# Shaping a nanobody against a helix-turn-helix protein

The target is a helix-turn-helix DNA-binding domain protein, or possibly one domain of it.

Target sequence: MSEHHYSLTNRDLGRRLQQLRMAAGMSAETLSGAASPLLDGAPEVRQGFLNRVGLARIEGARRVLKYSEAVAIAKVLDIPVTAFTSDAAADAAAEVLARRHQEAS

Starting nanobody: EVQLVESGGGVVQPGGSLRLSCVASRIILPMPGAAWYRQTPGNQRDWLATITPRGQIFYADSVKGRFTVSRDNAKNTVYLQMNSLRPEDTALYYCRDELRRYWGQGTLVTVSS

The two are predicted to dock like this:
């Protein structure tokens, strides 16, 4: 069968981002605010581009998730960046994040 | 219904310090993630800092090194320690549960000579 895990459309990446953020129990403000400083000096991302509005646009598939942004977000969430590469990987990472969140509550 | 209530605001001189408190009205088991914001008249609320349920702490660049978040689970309280205060830190300060959309009344901090 075809390899479904390689679908990387804006719609796929936005859906996975929202899934992972919500599983971690984080607001868009917190995730964007925590991740944005990790992008200082990144040549592909202008300063301040990853903010609350930008993150919402990514989740809504209205702008692209850049690789450096995915890496910064994965570091903040403490998950592998490969969580964005397929629905299966995103589901596995979301399960880990949800368990961490539930254990903390 | 759970509410987070801010307190500890007041008037301080530039260079001074102030500690704000954010107290949960009913939650006893681990507090959910909590975030601090501030707002000046006519502007949107600015995110300042967050402590996650796991205890990770993140700061906005504008306050990093001057503000410190801490948590006392026994008191259901999150603190914002503000040091080296500047006149531009004058604002209404809020805390909010990461997963909720409620805003409280806030606590006013005024930094003036």
């Amino acid at each position: 069968m075809s390899e479904h895990h390689y679908s990387l459309t804006n719609r796929d990446l936005g859906r996975r981002l929202q899934q992972l953020r919500m599983a971690a129990g984080m607001s868009a403000e917190t995730l964007s605010g925590a991740a944005s400083p990790l992008l200082d000096g990144a040549p592909e991302v202008r300063q301040g581009f990853l903010n609350r509005v930008g993150l919402a646009r990514i989740e809504g598939a209205r702008r692209v998730l850049k690789y450096s942004e995915a890496v910064a977000i994965a570091k903040v969430l403490d998950i592998p960046v490969t969580a964005f590469t397929s629905d299966a990987a995103a589901d596995a990472a979301a399960e880990v994040l949800a368990r961490r969140h539930q254990e903390a509550s | 219904e759970v509410q987070l209530v801010e307190s500890g605001g007041g008037v301080v001189q530039p260079g001074g310090s102030l500690r704000l408190s954010c107290v949960a009205s009913r939650i006893i088991l681990p507090m959910p993630g909590a975030a601090w914001y501030r707002q000046t008249p006519g502007n949107q609320r600015d995110w300042l800092a967050t402590i996650t349920p796991r205890g990770q702490i993140f700061y906005a660049d504008s306050v990093k090194g001057r503000f410190t978040v801490s948590r006392d689970n026994a008191k259901n309280t999150v603190y914002l320690q503000m040091n080296s205060l500047r006149p531009e830190d004058t604002a209404l300060y809020y805390c909010r549960d990461e997963l909720r959309r409620y805003w409280g009344q806030g606590t006013l901090v005024t930094v003036s000579s």

The site spans the target's G25–M26–S27 loop, the following helix with E29, T30, G33 and A34, nearby V76, and the C-terminal stretch around R100, H101 and S105. Numbering runs sequentially along each chain rather than by an antibody scheme.

All structures and binding outcomes here are computed estimates, and none has been measured. Each step alters the best design so far and is compared with it, and its replacements are dropped unless said to carry forward.

## The central helix and the edges of the site

Step 1. What follows from T50Q with R96E? The binder's T50, in CDR2, hydrogen-bonds to target T30, while R96, in CDR3, forms a salt bridge with target E29.

Result: Predicted affinity falls sharply, and no reliable pose emerges. Glutamate would probably repel target E29, and glutamine may be too long for threonine's place.

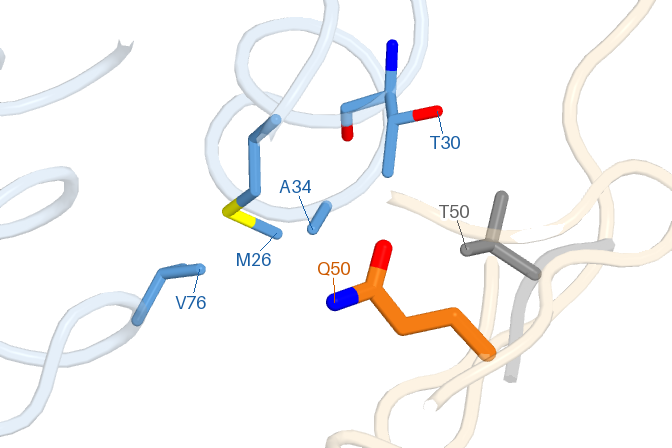
T50Q near target M26, T30 and A34, with the old side chain gray, the new one orange and target residues blue. In every panel, a dashed line is a polar contact in that particular model; the text counts only contacts that most of the models share.

Step 2. How do L29V, R54Y and R96K fare? The binder's L29, in CDR1, has no steady contact. R54, in CDR2, lies against the like-charged target R100, and R96 pairs with target E29.

Result: The model finds binding far less likely and cannot place the nanobody confidently. Removing a like charge and keeping a positive one at 96 both sound harmless, so the contacts offer no clear explanation.

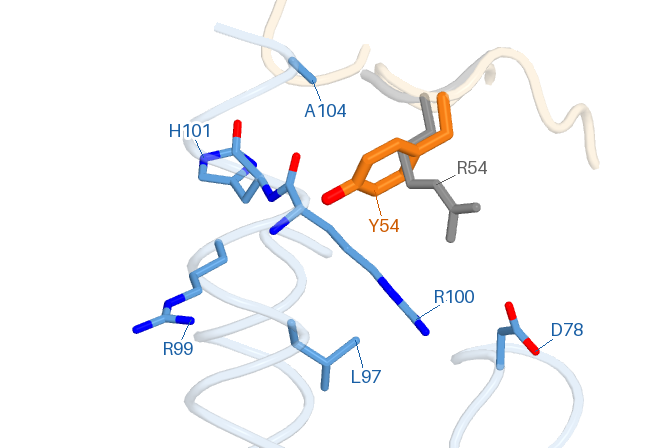
R54Y laid onto the earlier pose, near target D78, R100 and H101.

Step 3. What do P30R, Q56R and E98D do together? The binder's P30 (CDR1) rests on target S105, Q56 (CDR2) grazes target V76, and E98 (CDR3) hydrogen-bonds to target S27 and T30.

Result: They are predicted to strengthen binding, and all three carry forward. R30 still meets target S105, and R56 hydrogen-bonds to the backbone of target V76. D98 keeps glutamate's bonds and adds one to the backbone of target S27. The binder's D61 and L99 also gain contact with target P37 and M26, respectively. The backbone bonds plausibly help, though no replacement can be credited alone.

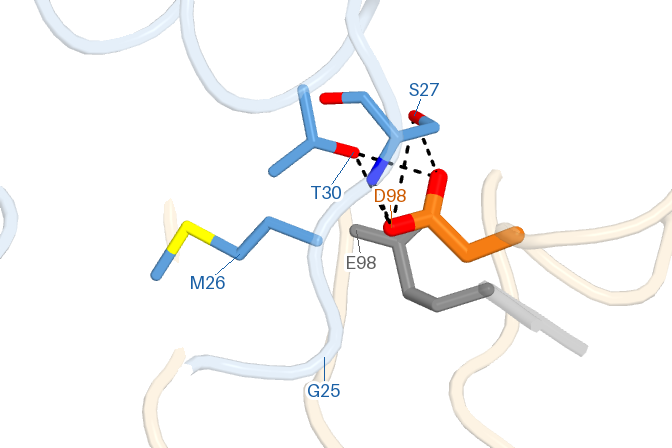
E98D beside target G25, M26, S27 and T30.

## The target's loop and the surface near V76

Step 4. Where do R30S, R56T and L99N lead? The binder's R30 touches target S105, R56 bonds to target V76's backbone, and L99, in CDR3, covers target G25 and M26.

Result: The combination is computed to be highly unfavorable, with no dependable pose. Threonine probably cannot reach as far as arginine, though the other replacements may contribute.

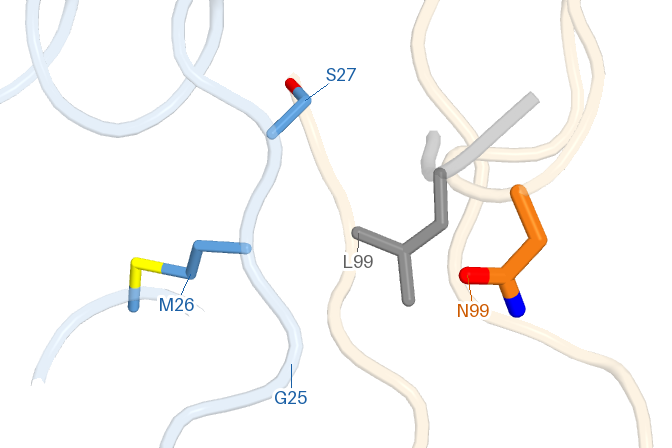
L99N laid onto the earlier pose, by target G25, M26 and S27.

Step 5. What about T52Y, R96E and R101Y? The binder's T52, in CDR2, brushes target M26, R96 pairs with target E29, and R101, in CDR3, sits near the like-charged target R52.

Result: Predicted affinity falls. Y52 packs against target M26 and T30, but E96 and Y101 make no steady contact. The binder's R45 takes over the salt bridge to target E29, while P53 loses target H101 and L99 loses target M26. The new packing apparently does not repay these losses.

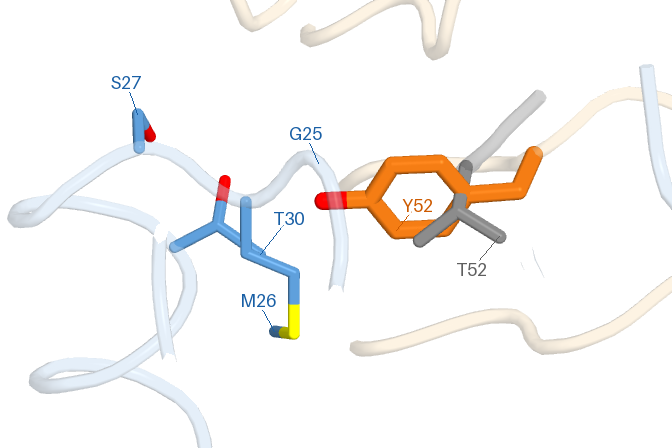
T52Y near target M26, S27 and T30.

Step 6. How does the model treat R56Y with L99S? The binder's R56 bonds to target V76's backbone, and L99 lies on target G25 and M26.

Result: The variant is much less likely to bind, by the model, and has no trustworthy pose. Tyrosine may fail to reproduce arginine's bond, and serine offers less nonpolar surface, but their effects cannot be separated.

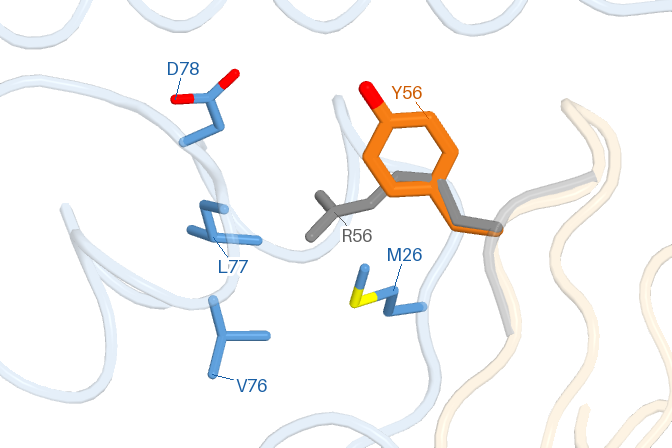
R56Y laid onto the earlier pose, near target V76, L77 and D78.

Step 7. What happens with R56K and L99K, at those same contacts with target V76, G25 and M26?

Result: Binding is predicted to weaken greatly, and the pose becomes uncertain. Lysine keeps the charge at 56 without arginine's broad hydrogen-bonding group, and at 99 it brings a charge beside methionine. Either could be costly.

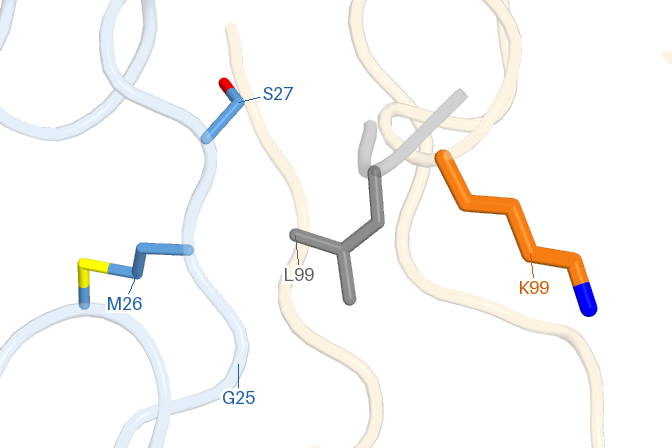
L99K laid onto the earlier pose, by target G25, M26 and S27.

## The hydrophobic patch and the start of the helix

Step 8. What comes of P53F, F58Y and R96H? In the binder's CDR2, P53 touches target H101, and F58 sits on a hydrophobic patch of target M26, A34 and V76. R96 pairs with target E29.

Result: Predicted affinity drops steeply, leaving no convincing pose. Tyrosine may bury a hydroxyl in the patch, while histidine, shorter and mostly neutral, is unlikely to keep the salt bridge.

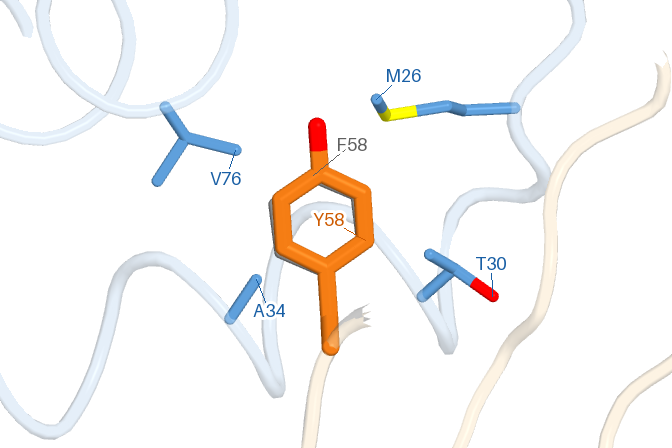
F58Y laid onto the earlier pose, against target M26, A34 and V76.

Step 9. How do R54G, D98L and L99Q play out? The binder's R54 contacts target R100 and A104, D98 bonds to target S27 and T30, and L99 covers target G25 and M26.

Result: The set is computed to be strongly unfavorable, and the model settles on no pose. Leucine's side chain cannot make aspartate's hydrogen bonds, which is one likely cause.

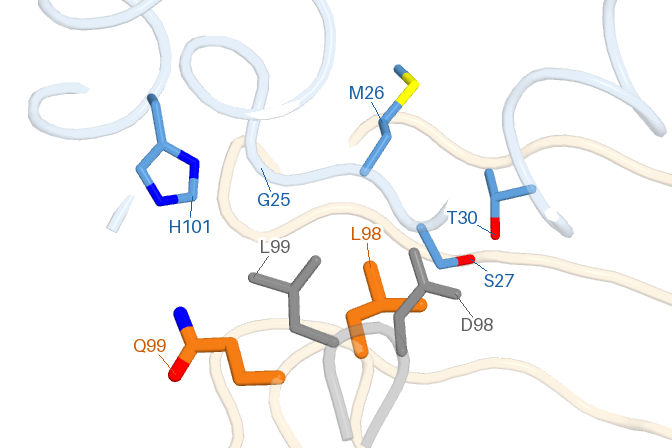
D98L and L99Q laid onto the earlier pose, near target G25, M26, S27 and T30.

Step 10. What is the effect of R96Y with D98N? The binder's R96 pairs with target E29, and D98 bonds to target S27 and T30.

Result: Modelled binding becomes far less likely, without a reliable pose. Tyrosine cannot form the salt bridge, and asparagine keeps aspartate's shape but may be a poorer hydrogen-bond acceptor.

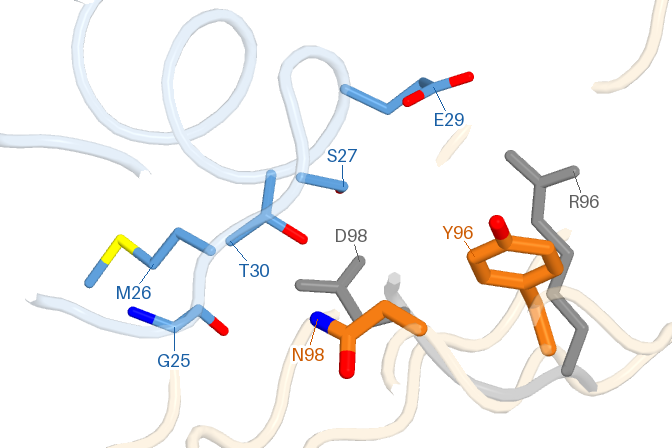
D98N and R96Y laid onto the earlier pose, near target S27, E29 and T30.

Step 11. And F58L with D98S? The binder's F58 covers target M26, A34 and V76, while D98 holds target S27 and T30.

Result: Predicted affinity falls a long way, and no pose is convincing. Leucine may underfill the patch, and serine may be too short to span aspartate's partners.

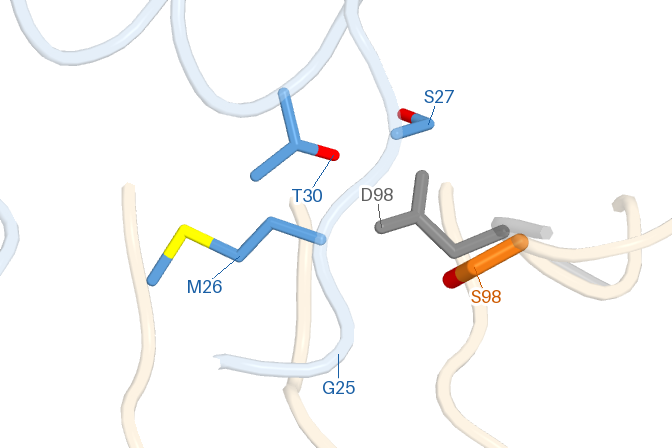
D98S laid onto the earlier pose, by target S27 and T30.

## CDR1, CDR2 and their neighbors in CDR3

Step 12. What do R30Y and R54Y bring? The binder's R30 meets target S105, and R54 lies against target R100 and A104.

Result: They are predicted to weaken binding severely, with no secure pose. As in step 2, a variant lacking the like charge at 54 gains nothing, and the contacts do not show why.

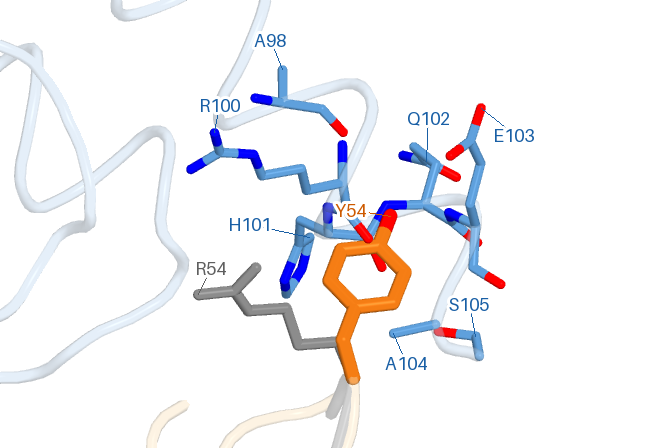
R54Y laid onto the earlier pose, near target R100, H101 and A104.

Step 13. Where do P53R, F58Y and L99G take the design? The binder's P53 touches target H101, F58 fills the hydrophobic patch, and L99 rests on target G25 and M26.

Result: By the model, binding is much less likely and the pose is unresolved. The hydroxyl at 58 is again a suspect, although exchanging proline and adding glycine could also loosen both loops.

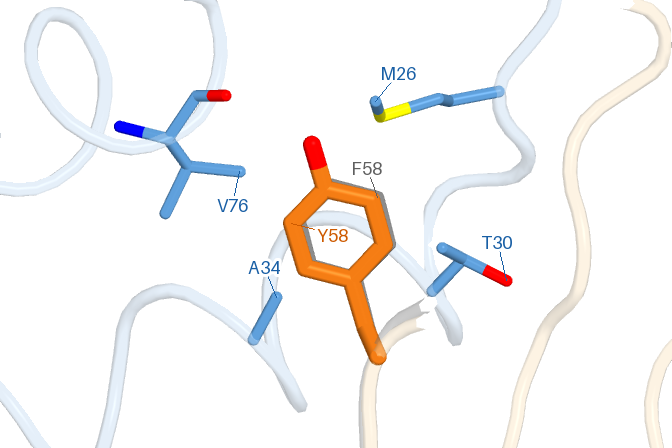
F58Y laid onto the earlier pose, among target M26, T30, A34 and V76.

Step 14. How do F58M and D98E compare? The binder's F58 packs against target M26, A34 and V76, and D98 bonds to target S27 and T30.

Result: The pair is computed to be very unfavorable and yields no firm pose. Glutamate at 98 was compatible with the starting pose, so suspicion leans toward methionine, which lacks phenylalanine's flat, rigid face.

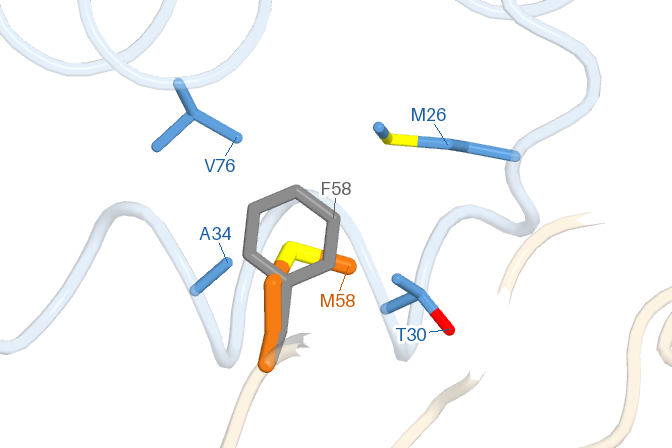
F58M laid onto the earlier pose, against target M26, A34 and V76.

Step 15. What follows from G33V with L99S? The binder's G33, in CDR1, has no steady contact, while L99 lies on target G25 and M26.

Result: Predicted affinity rises sharply, and both replacements carry forward. The pose shifts. V33 packs against target M26, and S99 hydrogen-bonds to target H101 and the backbone of target G25. The binder's P32 settles onto target H101, A104 and S105. Meanwhile, T50 and R56 lose their bonds to target T30 and V76, and F58 leaves target M26.

L99S also appeared in step 6, so its value seems to depend on context. Valine may take over the packing on methionine, freeing position 99 for polar bonds.

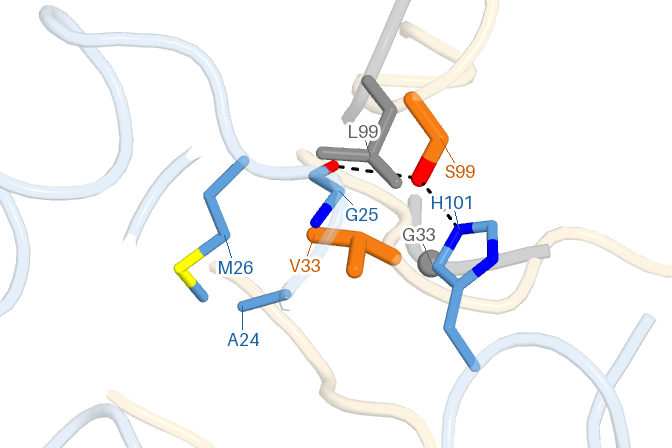
L99S and G33V near target G25, M26 and H101, with the old binder laid onto the new pose.

Step 16. What do P32G and A35G do to CDR1? The binder's P32 rests on target H101, A104 and S105, and A35 just brushes target T30.

Result: Binding is predicted to weaken markedly. G32 hardly reaches target H101, and G35 makes no steady contact. Some new contacts form, but the binder's R54 and R56 lose their salt bridge and packing, respectively, with target D78. The glycines probably remove both surface and stiffness.

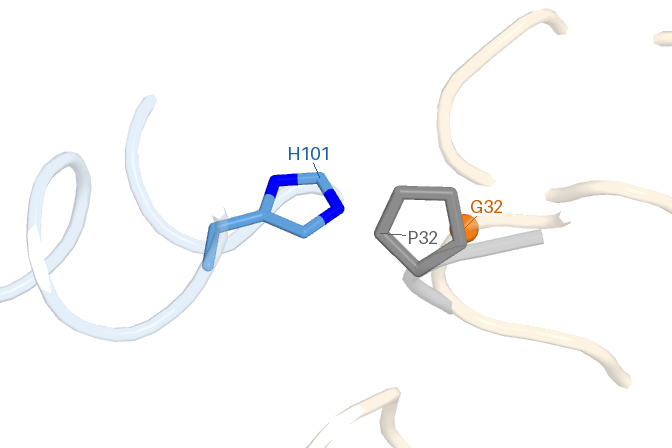
P32G beside target H101, with the old binder laid onto the new pose.

Step 17. What about P53R with Y59W? The binder's P53 packs against target R100 and H101, while Y59, in CDR2, grazes target P37.

Result: The variant is far less likely to bind, by the model. R53 bonds to target H101's backbone, and W59 finds no steady partner. Despite gains elsewhere, the binder's P32 loses target A104 and S105, and V33 trades target M26 for G25. The long arginine may displace CDR1.

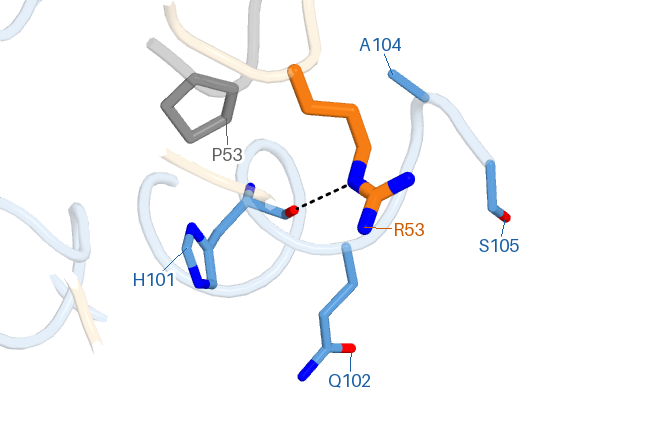
P53R near target H101, A104 and S105, with the old binder laid onto the new pose.

Step 18. How do P32I, F58S and Y59L fare? The binder's P32 meets target H101, A104 and S105, F58 covers target A34 and V76, and Y59 skims target P37.

Result: Predicted affinity plunges, and no credible pose remains. Serine likely leaves the hydrophobic patch uncovered, and isoleucine may reshape CDR1.

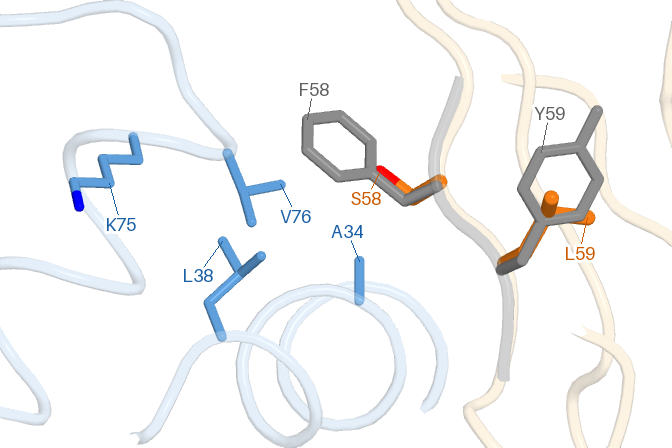
F58S and Y59L laid onto the earlier pose, near target A34, L38 and V76.

Step 19. What comes of R30F with P53K? The binder's R30 touches target S105, and P53 lies against target R100 and H101.

Result: The pair is computed to be highly unfavorable. F30 has no steady contact, while K53 reaches target Q102, E103 and A104 and bonds to Q102's backbone. The binder's P32 and V33 lose the same contacts as in step 17, suggesting that a long side chain at 53 disturbs CDR1.

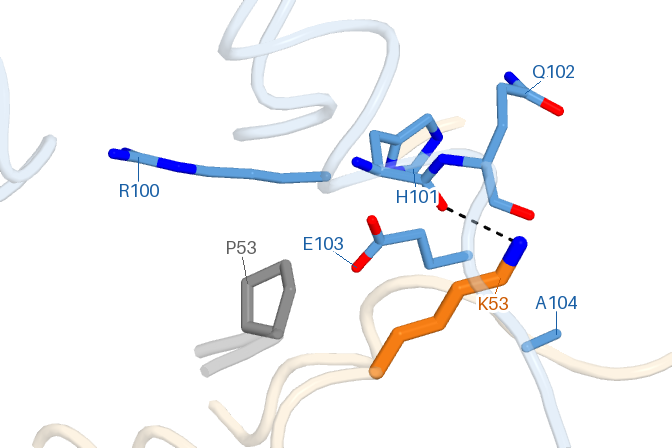
P53K near target Q102, E103 and A104.

## The whole interface

The best design overall comes from step 15 and carries P30R, G33V, Q56R, E98D and L99S. Its modelled interface is confident, and its predicted affinity is far above the start's.

Final sequence: EVQLVESGGGVVQPGGSLRLSCVASRIILRMPVAAWYRQTPGNQRDWLATITPRGRIFYADSVKGRFTVSRDNAKNTVYLQMNSLRPEDTALYYCRDDSRRYWGQGTLVTVSS

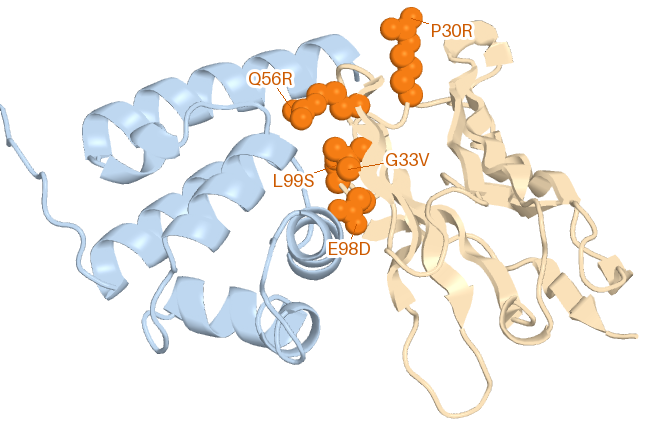
The final complex, with the target pale blue, the binder pale orange and side chains that differ from the start as orange spheres.

What does this target want from a binder? Every step combined replacements, so preferences at single positions are inferences.

At the target's loop and helix, the predictions favor short polar side chains, with binder D98 bonding to target S27 and T30, and binder S99 to target G25 and H101. That serine is favored in the company of binder V33, which covers target M26.

They also favor nonpolar packing, with binder F58 on target A34 and V76, framework W47 and Y37 along the helix, and compact prolines at 32 and 53 against the target's C-terminal stretch. Around the rim, binder R54 and R56 pair with target D78, and binder D61 with target R46. R96 is best left alone, since every variant replacing it fares worse, although it has no steady contact in the final pose.

The predictions argue against long or bulky residues at binder position 53, glycines at 32 and 35, and giving up phenylalanine at 58, aspartate at 98 or the arginines at 54 and 56.